# Side-chain replacements in a minibinder against a Fibrobacter DUF3791 protein

An arginine on one of the target's helices offered a binder two kinds of contact: a charged tip for a salt bridge and a hydrocarbon stem for packing. The target was a DUF3791 domain-containing protein from an unclassified Fibrobacter, and the binder was a helical minibinder of 85 residues. Nothing was measured in the lab; every structure and outcome here was computed.

Target sequence: MDRKDEIILIQVRLLRLAAKTWHKDMSEVAKLFRQYKVYDFMQDMYEEFHVQGDLASLNEVEAYLVVP

Starting design, the first running best: MTLEEAKRKAERIKARYVKTLSNEEDGLEESWEIAAKRFREEAEKYFVELSEEDAEDLSFFILILLADLDADMANRLAELRRAAQ

Predicted complex (target, then binder):
């Protein structure tokens, strides 16, 4: 599996985990992720996110969304 | 091709791979990753039939469909683990 595929799987897993953790519909979270370029952030964070647990990665996403 | 047509085609492709996976044997997680990749690649073929803006919109919709597929797999694995206890 190449790097592009791994990034997409990270984006997919974190989208699902965020929806579950935040008790929101997948489409609501996807709108948020698109609006604030969270998918790009996840791609930039590949070196961290692919070796750490998904909850730790979601915490980083939450911090990104809170800090202007 | 309209964006809505492309979305419906992507949904039908996803449904086909869900059905294929319901018949899978051992190694379900590995089979799921392969199927998810093949679904994405097949759905992405419609990008050439769309404007740049619509292809971008479809790409985000594909991510939603992949996340739905991942959630379905997570639920199925949890059910199988409960049945084995």
């Amino acid at each position: 599996m190449d790097r592009k595929d791994e990034i997409i799987l990270i984006q997919v897993r974190l989208l699902r985990l965020a929806a579950k953790t935040w008790h929101k519909d997948m489409s609501e979270v996807a709108k948020l992720f698109r609006q604030y370029k969270v998918y790009d952030f996840m791609q930039d964070m590949y070196e961290e996110f692919h070796v750490q647990g998904d909850l730790a990665s979601l915490n980083e996403v939450e911090a990104y969304l809170v800090v202007p | 091709m309209t964006l809505e047509e492309a979305k419906r085609k992507a949904e039908r492709i996803k449904a086909r791979y869900v059905k294929t996976l319901s018949n899978e044997e051992d190694g379900l997680e590995e089979s799921w990753e392969i199927a998810a990749k093949r679904f994405r690649e097949e759905a992405e073929k419609y990008f050439v039939e769309l404007s740049e803006e619509d292809a971008e919109d479809l790409s985000f919709f594909i991510l939603i469909l992949l996340a739905d597929l991942d959630a379905d797999m997570a639920n199925r694995l949890a059910e199988l683990r409960r049945a084995a206890q």

1. Against the target, phenylalanine in place of Trp32 made for a better predicted binder. On binder helix 2, tryptophan had made no lasting contact, whereas phenylalanine grazed the target's Leu9. The smaller ring may have fitted more easily beside that nonpolar side chain. This variant became the running best.

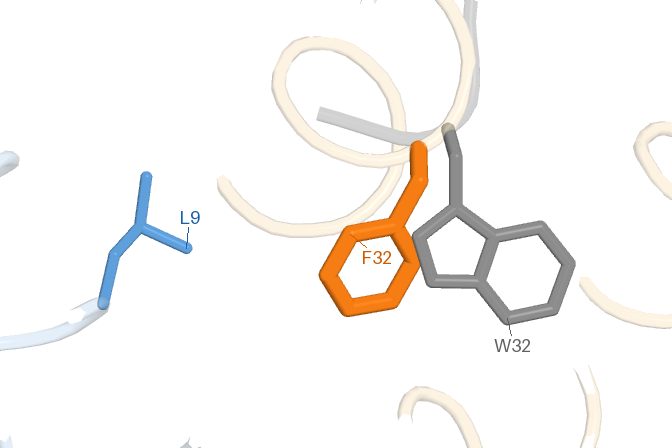
Phenylalanine in place of Trp32 near the target's Leu9, with the old side chain gray, the new one orange and the target's residues blue. In every panel, a dashed line is a polar contact in that particular model; only those that persist from model to model count as bonds in the text.

2. Carrying phenylalanine in place of Asp68, the binder was predicted to be far weaker than the running best. The aspartate, on helix 3, had only brushed the target's Met26. The variant could not be placed reliably on the target, perhaps because a rigid ring was too bulky here.

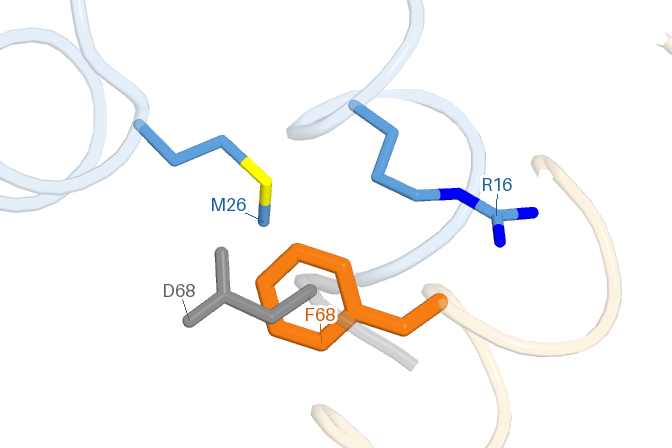
Phenylalanine in place of Asp68, with the target's Arg16 and Met26.

3. With glutamate in place of Ala67, the modelled bond with the target was far weaker than in the running best. This helix 3 alanine had nestled against the target's Leu15 and Met26. No dependable complex emerged, suggesting that a long, charged side chain did not suit that snug, nonpolar spot.

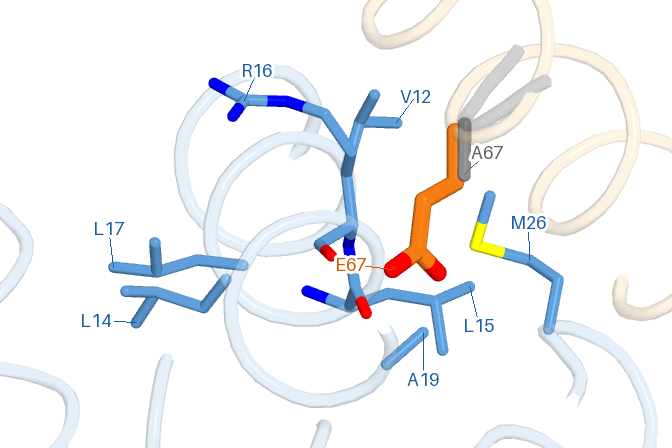
Glutamate in place of Ala67, overlaid on the earlier design's pose, with the target's Leu15, Arg16 and Met26.

4. Aspartate in place of Glu49 made for a far worse predicted binder. Neither side chain at this helix 2 position kept in touch with the target, so the contacts did not explain the loss.

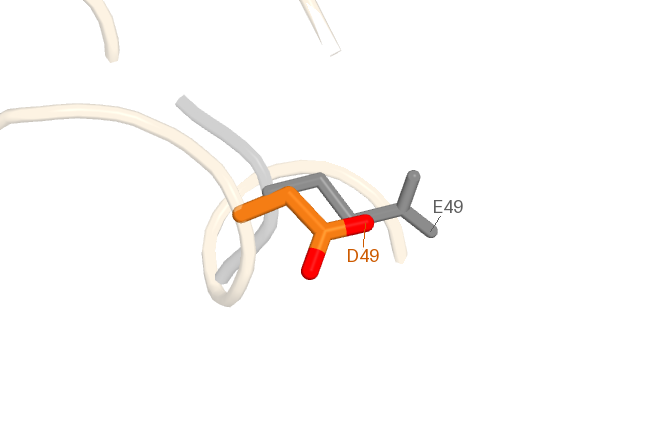
Aspartate in place of Glu49, with no target residue near enough to draw.

5. Carrying glutamine in place of both Lys14 and Asp68, and valine in place of Asp72, the binder was expected to be stronger than the running best. Binder positions 14 (helix 1) and 72 (helix 3) stayed off the interface. Gln68 brushed the target's Met26 as aspartate had, and the binder's Phe32 settled against the target's Leu9. A neutral amide may have suited methionine better than a charge did, but no replacement could be credited alone. All three were carried forward.

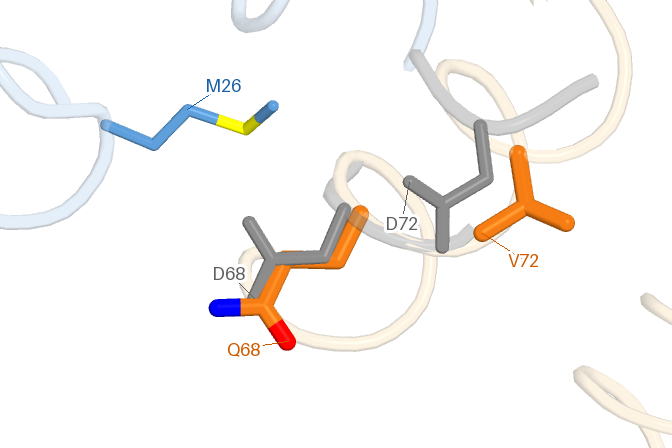
Glutamine in place of Asp68 and valine in place of Asp72, with the target's Met26.

6. With leucine in place of Arg40, the computed bond was much weaker. From helix 2, arginine had formed a salt bridge with the target's Asp5 and leaned on Ile8, despite lying near the positive Lys4. Leucine kept only the Ile8 contact, and the binder's Asp70 parted from the target's Val12. The bridge apparently outweighed any repulsion.

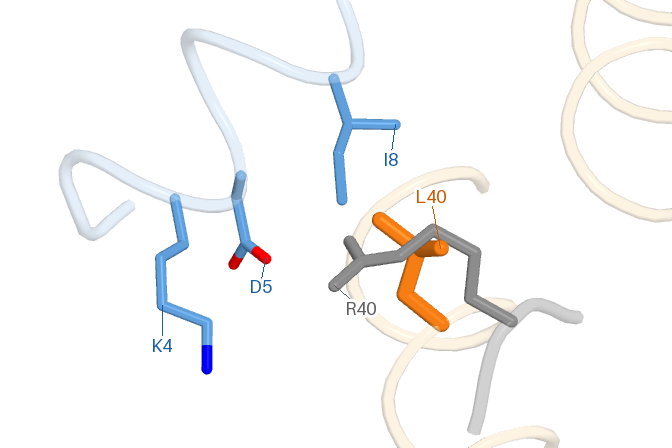
Leucine in place of Arg40, with the target's Lys4, Asp5 and Ile8.

7. Against the target, leucine in place of Ala74 made for a better predicted binder. On helix 3, alanine had scarcely reached the target's Arg16, whereas leucine rested against it, plausibly covering its hydrocarbon stem. The binder's Ala67 also met that arginine, while Asp70 kept its salt bridge but stopped packing against the target's Val12 and Arg16. This variant became the running best.

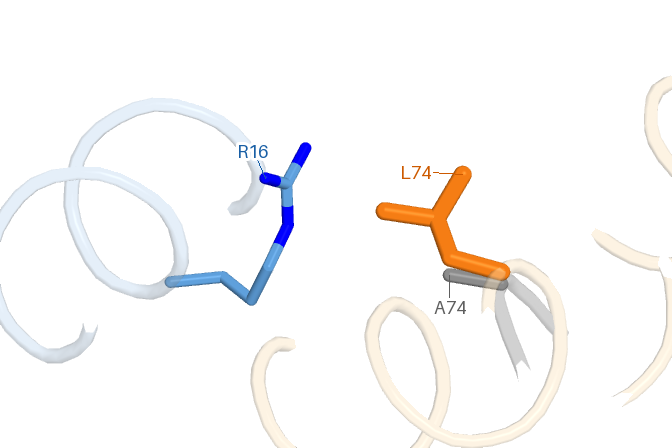
Leucine in place of Ala74, with the target's Arg16.

8. Carrying phenylalanine in place of Ala67, the binder was predicted to be far weaker. Alanine had fitted among the target's Leu15, Arg16 and Met26, and the variant found no convincing binding position. Since a nonpolar ring fared poorly just as glutamate had, size was the likely obstacle.

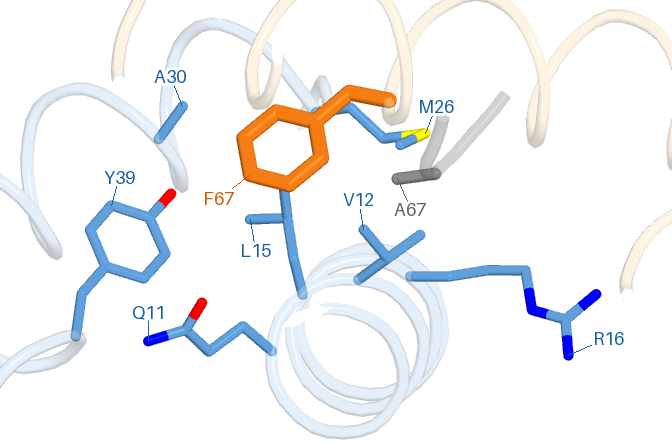
Phenylalanine in place of Ala67, with the target's Val12, Leu15, Arg16 and Met26.

9. With methionine in place of Asp70, the modelled bond was weaker than in the running best. Methionine spread from helix 3 across the target's Val12, Arg13 and Arg16, but the salt bridge to Arg16 disappeared, as did that arginine's contact with the binder's Ala67. Broader packing seemed a poor trade for a short acidic side chain.

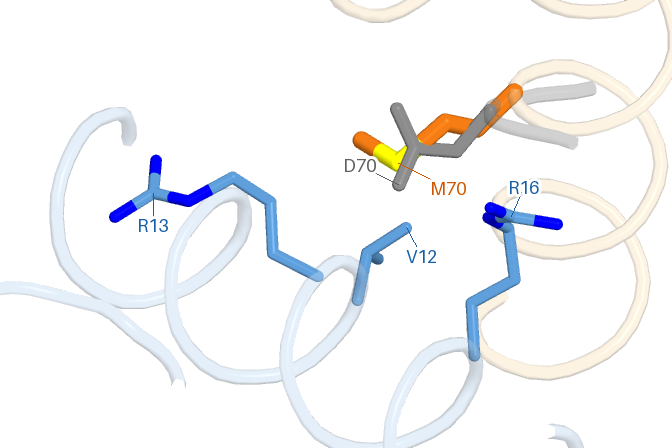
Methionine in place of Asp70, with the target's Val12, Arg13 and Arg16.

10. Tryptophan in place of each of Phe32, Ala67 and Leu74 made for a much worse predicted binder. Between them, the old residues had touched the target's Leu9, Leu15, Arg16 and Met26; the new arrangement was too uncertain to read. Crowding at position 67 would agree with earlier variants, although its share was not isolated.

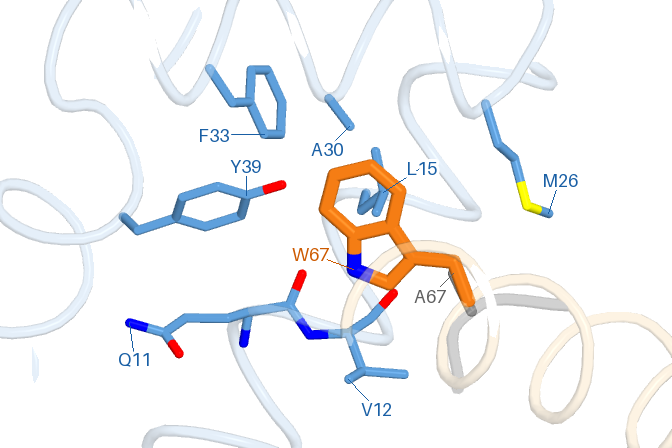
Tryptophan in place of Ala67, overlaid on the earlier design's pose, with the target's Val12, Leu15 and Met26.

11. Carrying threonine in place of Ala36 and glutamate in place of both Asp70 and Leu80, the binder was expected to be weaker. Thr36, on helix 2, pressed on the target's Leu9, which alanine had only grazed. Glu70 kept the salt bridge and lay across the target's Val12, Arg13 and Arg16. The binder's Leu63 reached the target's Ile8, and position 80 stayed out of contact. These added contacts did not account for the decline.

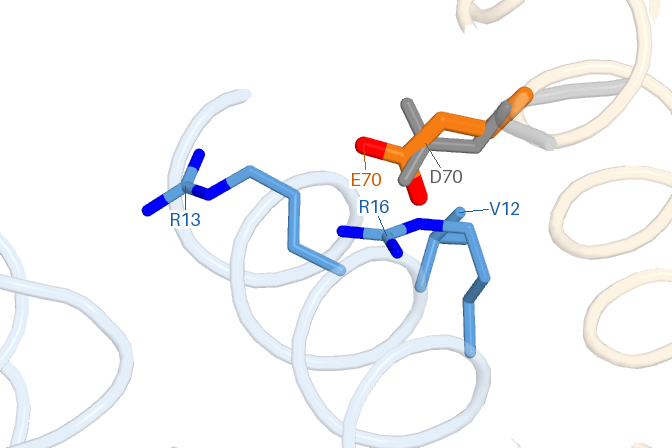
Glutamate in place of Asp70, with the target's Val12, Arg13 and Arg16.

12. With alanine in place of Val48, aspartate in place of Phe60 and isoleucine in place of Leu66, the computed bond was far weaker. Position 48 remained off the interface, and position 66 still met the target's Val12. On helix 3, position 60 traded packing against the target's Arg34 and Tyr39 for a salt bridge to Arg34. The binder's Asp57 lost its own bridge to that arginine, Ile64 shifted from the target's Ala30 to Met26, and Ala67 left the target's Leu15. Together, the replacements may have unsettled the helix's fit.

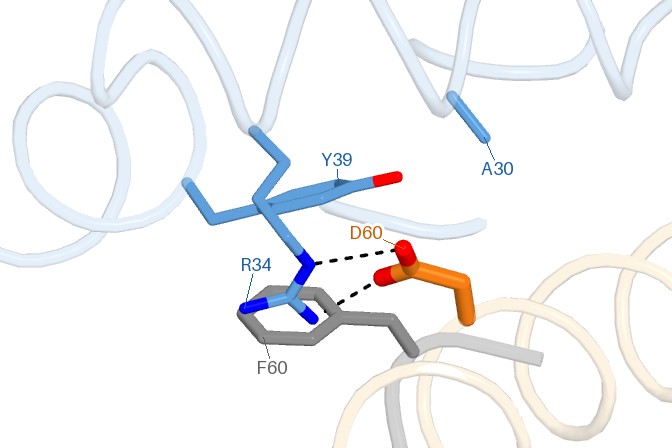
Aspartate in place of Phe60, with the target's Ala30, Arg34 and Tyr39.

13. Against the target, glutamate in place of Phe60 made for a worse predicted binder. Glutamate touched the target's Ala30 and bridged to Arg34. The binder's Glu56 also paired with Arg34, and Asp70 regained packing against the target's Arg16. These gains apparently could not repay the loss of a ring lying against Arg34 and Tyr39.

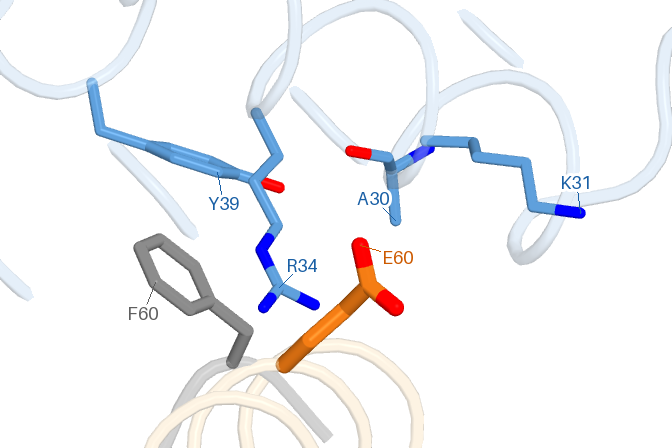
Glutamate in place of Phe60, with the target's Ala30, Lys31, Arg34 and Tyr39.

14. Carrying phenylalanine in place of Leu63, the binder was predicted to be much weaker. Both side chains met the target's Tyr39 from helix 3. The binder's Phe60 and Asp70 gained packing against the target's Ala30 and Arg16, respectively, while Ala67 and Gln68 lost theirs against Arg16 and Met26. The binder's Arg40 also drew away from the target's Lys4. The larger ring may have shifted the binder's seating.

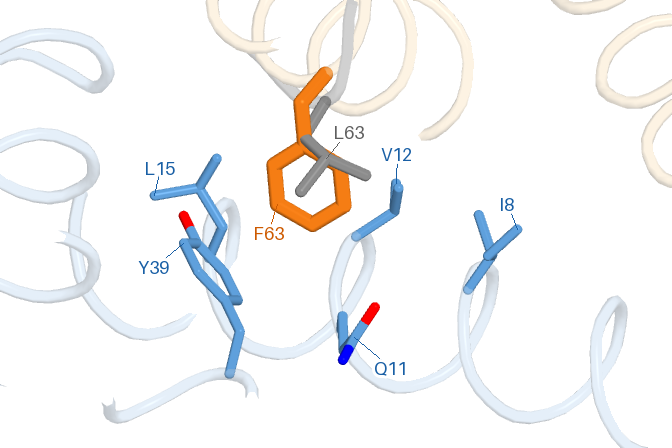
Phenylalanine in place of Leu63, with the target's Ile8, Gln11, Val12, Leu15 and Tyr39.

15. With aspartate in place of Phe60 as the only replacement, the modelled bond was weaker. A salt bridge to the target's Arg34 again replaced the ring's packing, and the binder's Arg40 moved away from the target's Lys4. The loss was smaller than in variant 12, implying that one or both of the other replacements there had added harm.

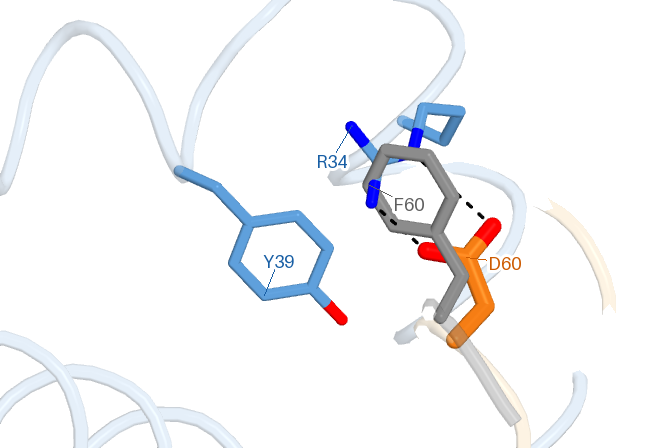
Aspartate in place of Phe60, with the target's Arg34 and Tyr39.

16. Lysine in place of Asp57, leucine in place of Phe60 and arginine in place of Leu74 made for a far worse predicted binder. No trustworthy complex resulted. Positive charges at positions that had faced the target's Arg34 and Arg16 could have been repelled, but the loss of the aromatic ring may also have contributed.

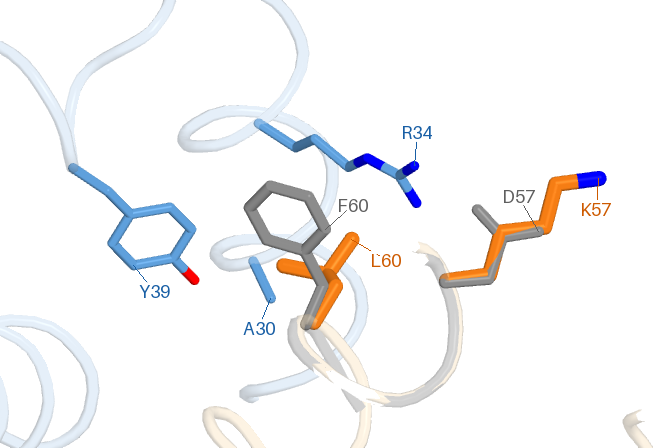
Leucine in place of Phe60 and lysine in place of Asp57, overlaid on the earlier design's pose, with the target's Ala30, Arg34 and Tyr39.

17. Carrying glutamate in place of Arg40 and threonine in place of both Ile64 and Asp70, the binder was expected to be far weaker. Its placement on the target was unresolved. The replacements removed the charges that had paired with the target's Asp5 and Arg16 and shrank the side chain over Ala30, any of which could have mattered.

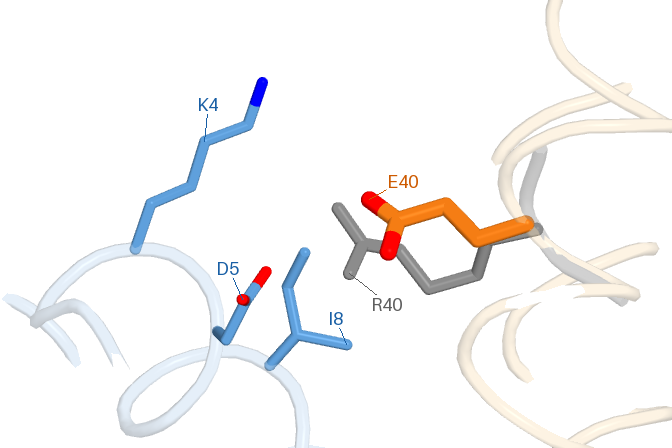
Glutamate in place of Arg40, overlaid on the earlier design's pose, with the target's Lys4, Asp5 and Ile8.

18. With glutamine in place of Phe60, the computed bond was far weaker. Glutamine lay against the target's Ala30, Arg34 and Tyr39, and hydrogen-bonded to Tyr39 and the Ala30 backbone, so the contacts did not readily explain so large a drop. Possibly it suffered from having neither the aromatic face nor the acids' partly compensating salt bridge.

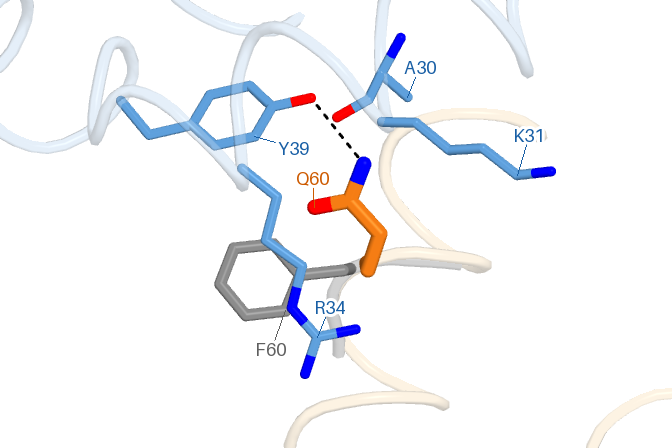
Glutamine in place of Phe60, with the target's Ala30, Lys31, Arg34 and Tyr39.

19. Tyrosine in place of both Lys37 and Ala67, with lysine in place of Arg40, made for a much worse predicted binder. Lys37 and Arg40 had both bridged from helix 2 to the target's Asp5, and the variant had no reliable placement. Bulk at position 67 was again a plausible cause, inseparable here from the changes to those bridging residues.

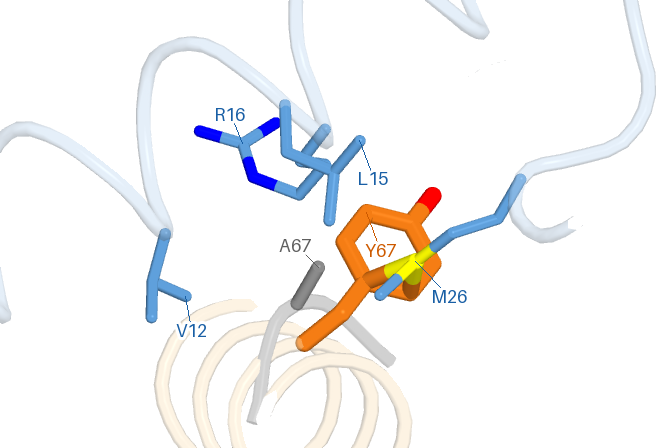
Tyrosine in place of Ala67, with the target's Val12, Leu15, Arg16 and Met26.

The overall best was variant 7, which had a confidently modelled interface and was predicted to bind far better than the start. It carried glutamine in place of Lys14 and Asp68, phenylalanine in place of Trp32, valine in place of Asp72 and leucine in place of Ala74.

Final design: MTLEEAKRKAERIQARYVKTLSNEEDGLEESFEIAAKRFREEAEKYFVELSEEDAEDLSFFILILLAQLDAVMLNRLAELRRAAQ

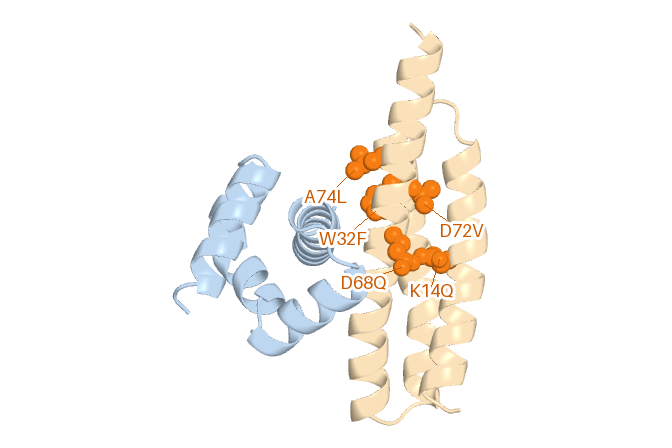
The whole final complex, with the target pale blue, the binder pale orange and the side chains that differ from the start as orange spheres.

The predictions favored a binder whose helix 3 carried most of the interface. They preferred an aromatic ring at position 60 against the target's Arg34 and Tyr39, leucine at 63 beside Tyr39, and a small alanine at 67 against Leu15 and Met26. The target's Arg16 was best served by an aspartate at binder position 70 and a leucine at 74. On helix 2, they favored phenylalanine at 32 beside the target's Leu9 and arginine at 40 opposite Asp5. Salt bridges from the binder's Lys37 and Asp57 and packing by Ile64 and Leu66 were retained, though never tested singly.

The predictions disfavored bulk at binder position 67, phenylalanine at 63 or 68, polar residues at 60, and nonpolar substitutes for the charges at 40 and 70. Extra contacts alone were no guarantee of stronger predicted binding.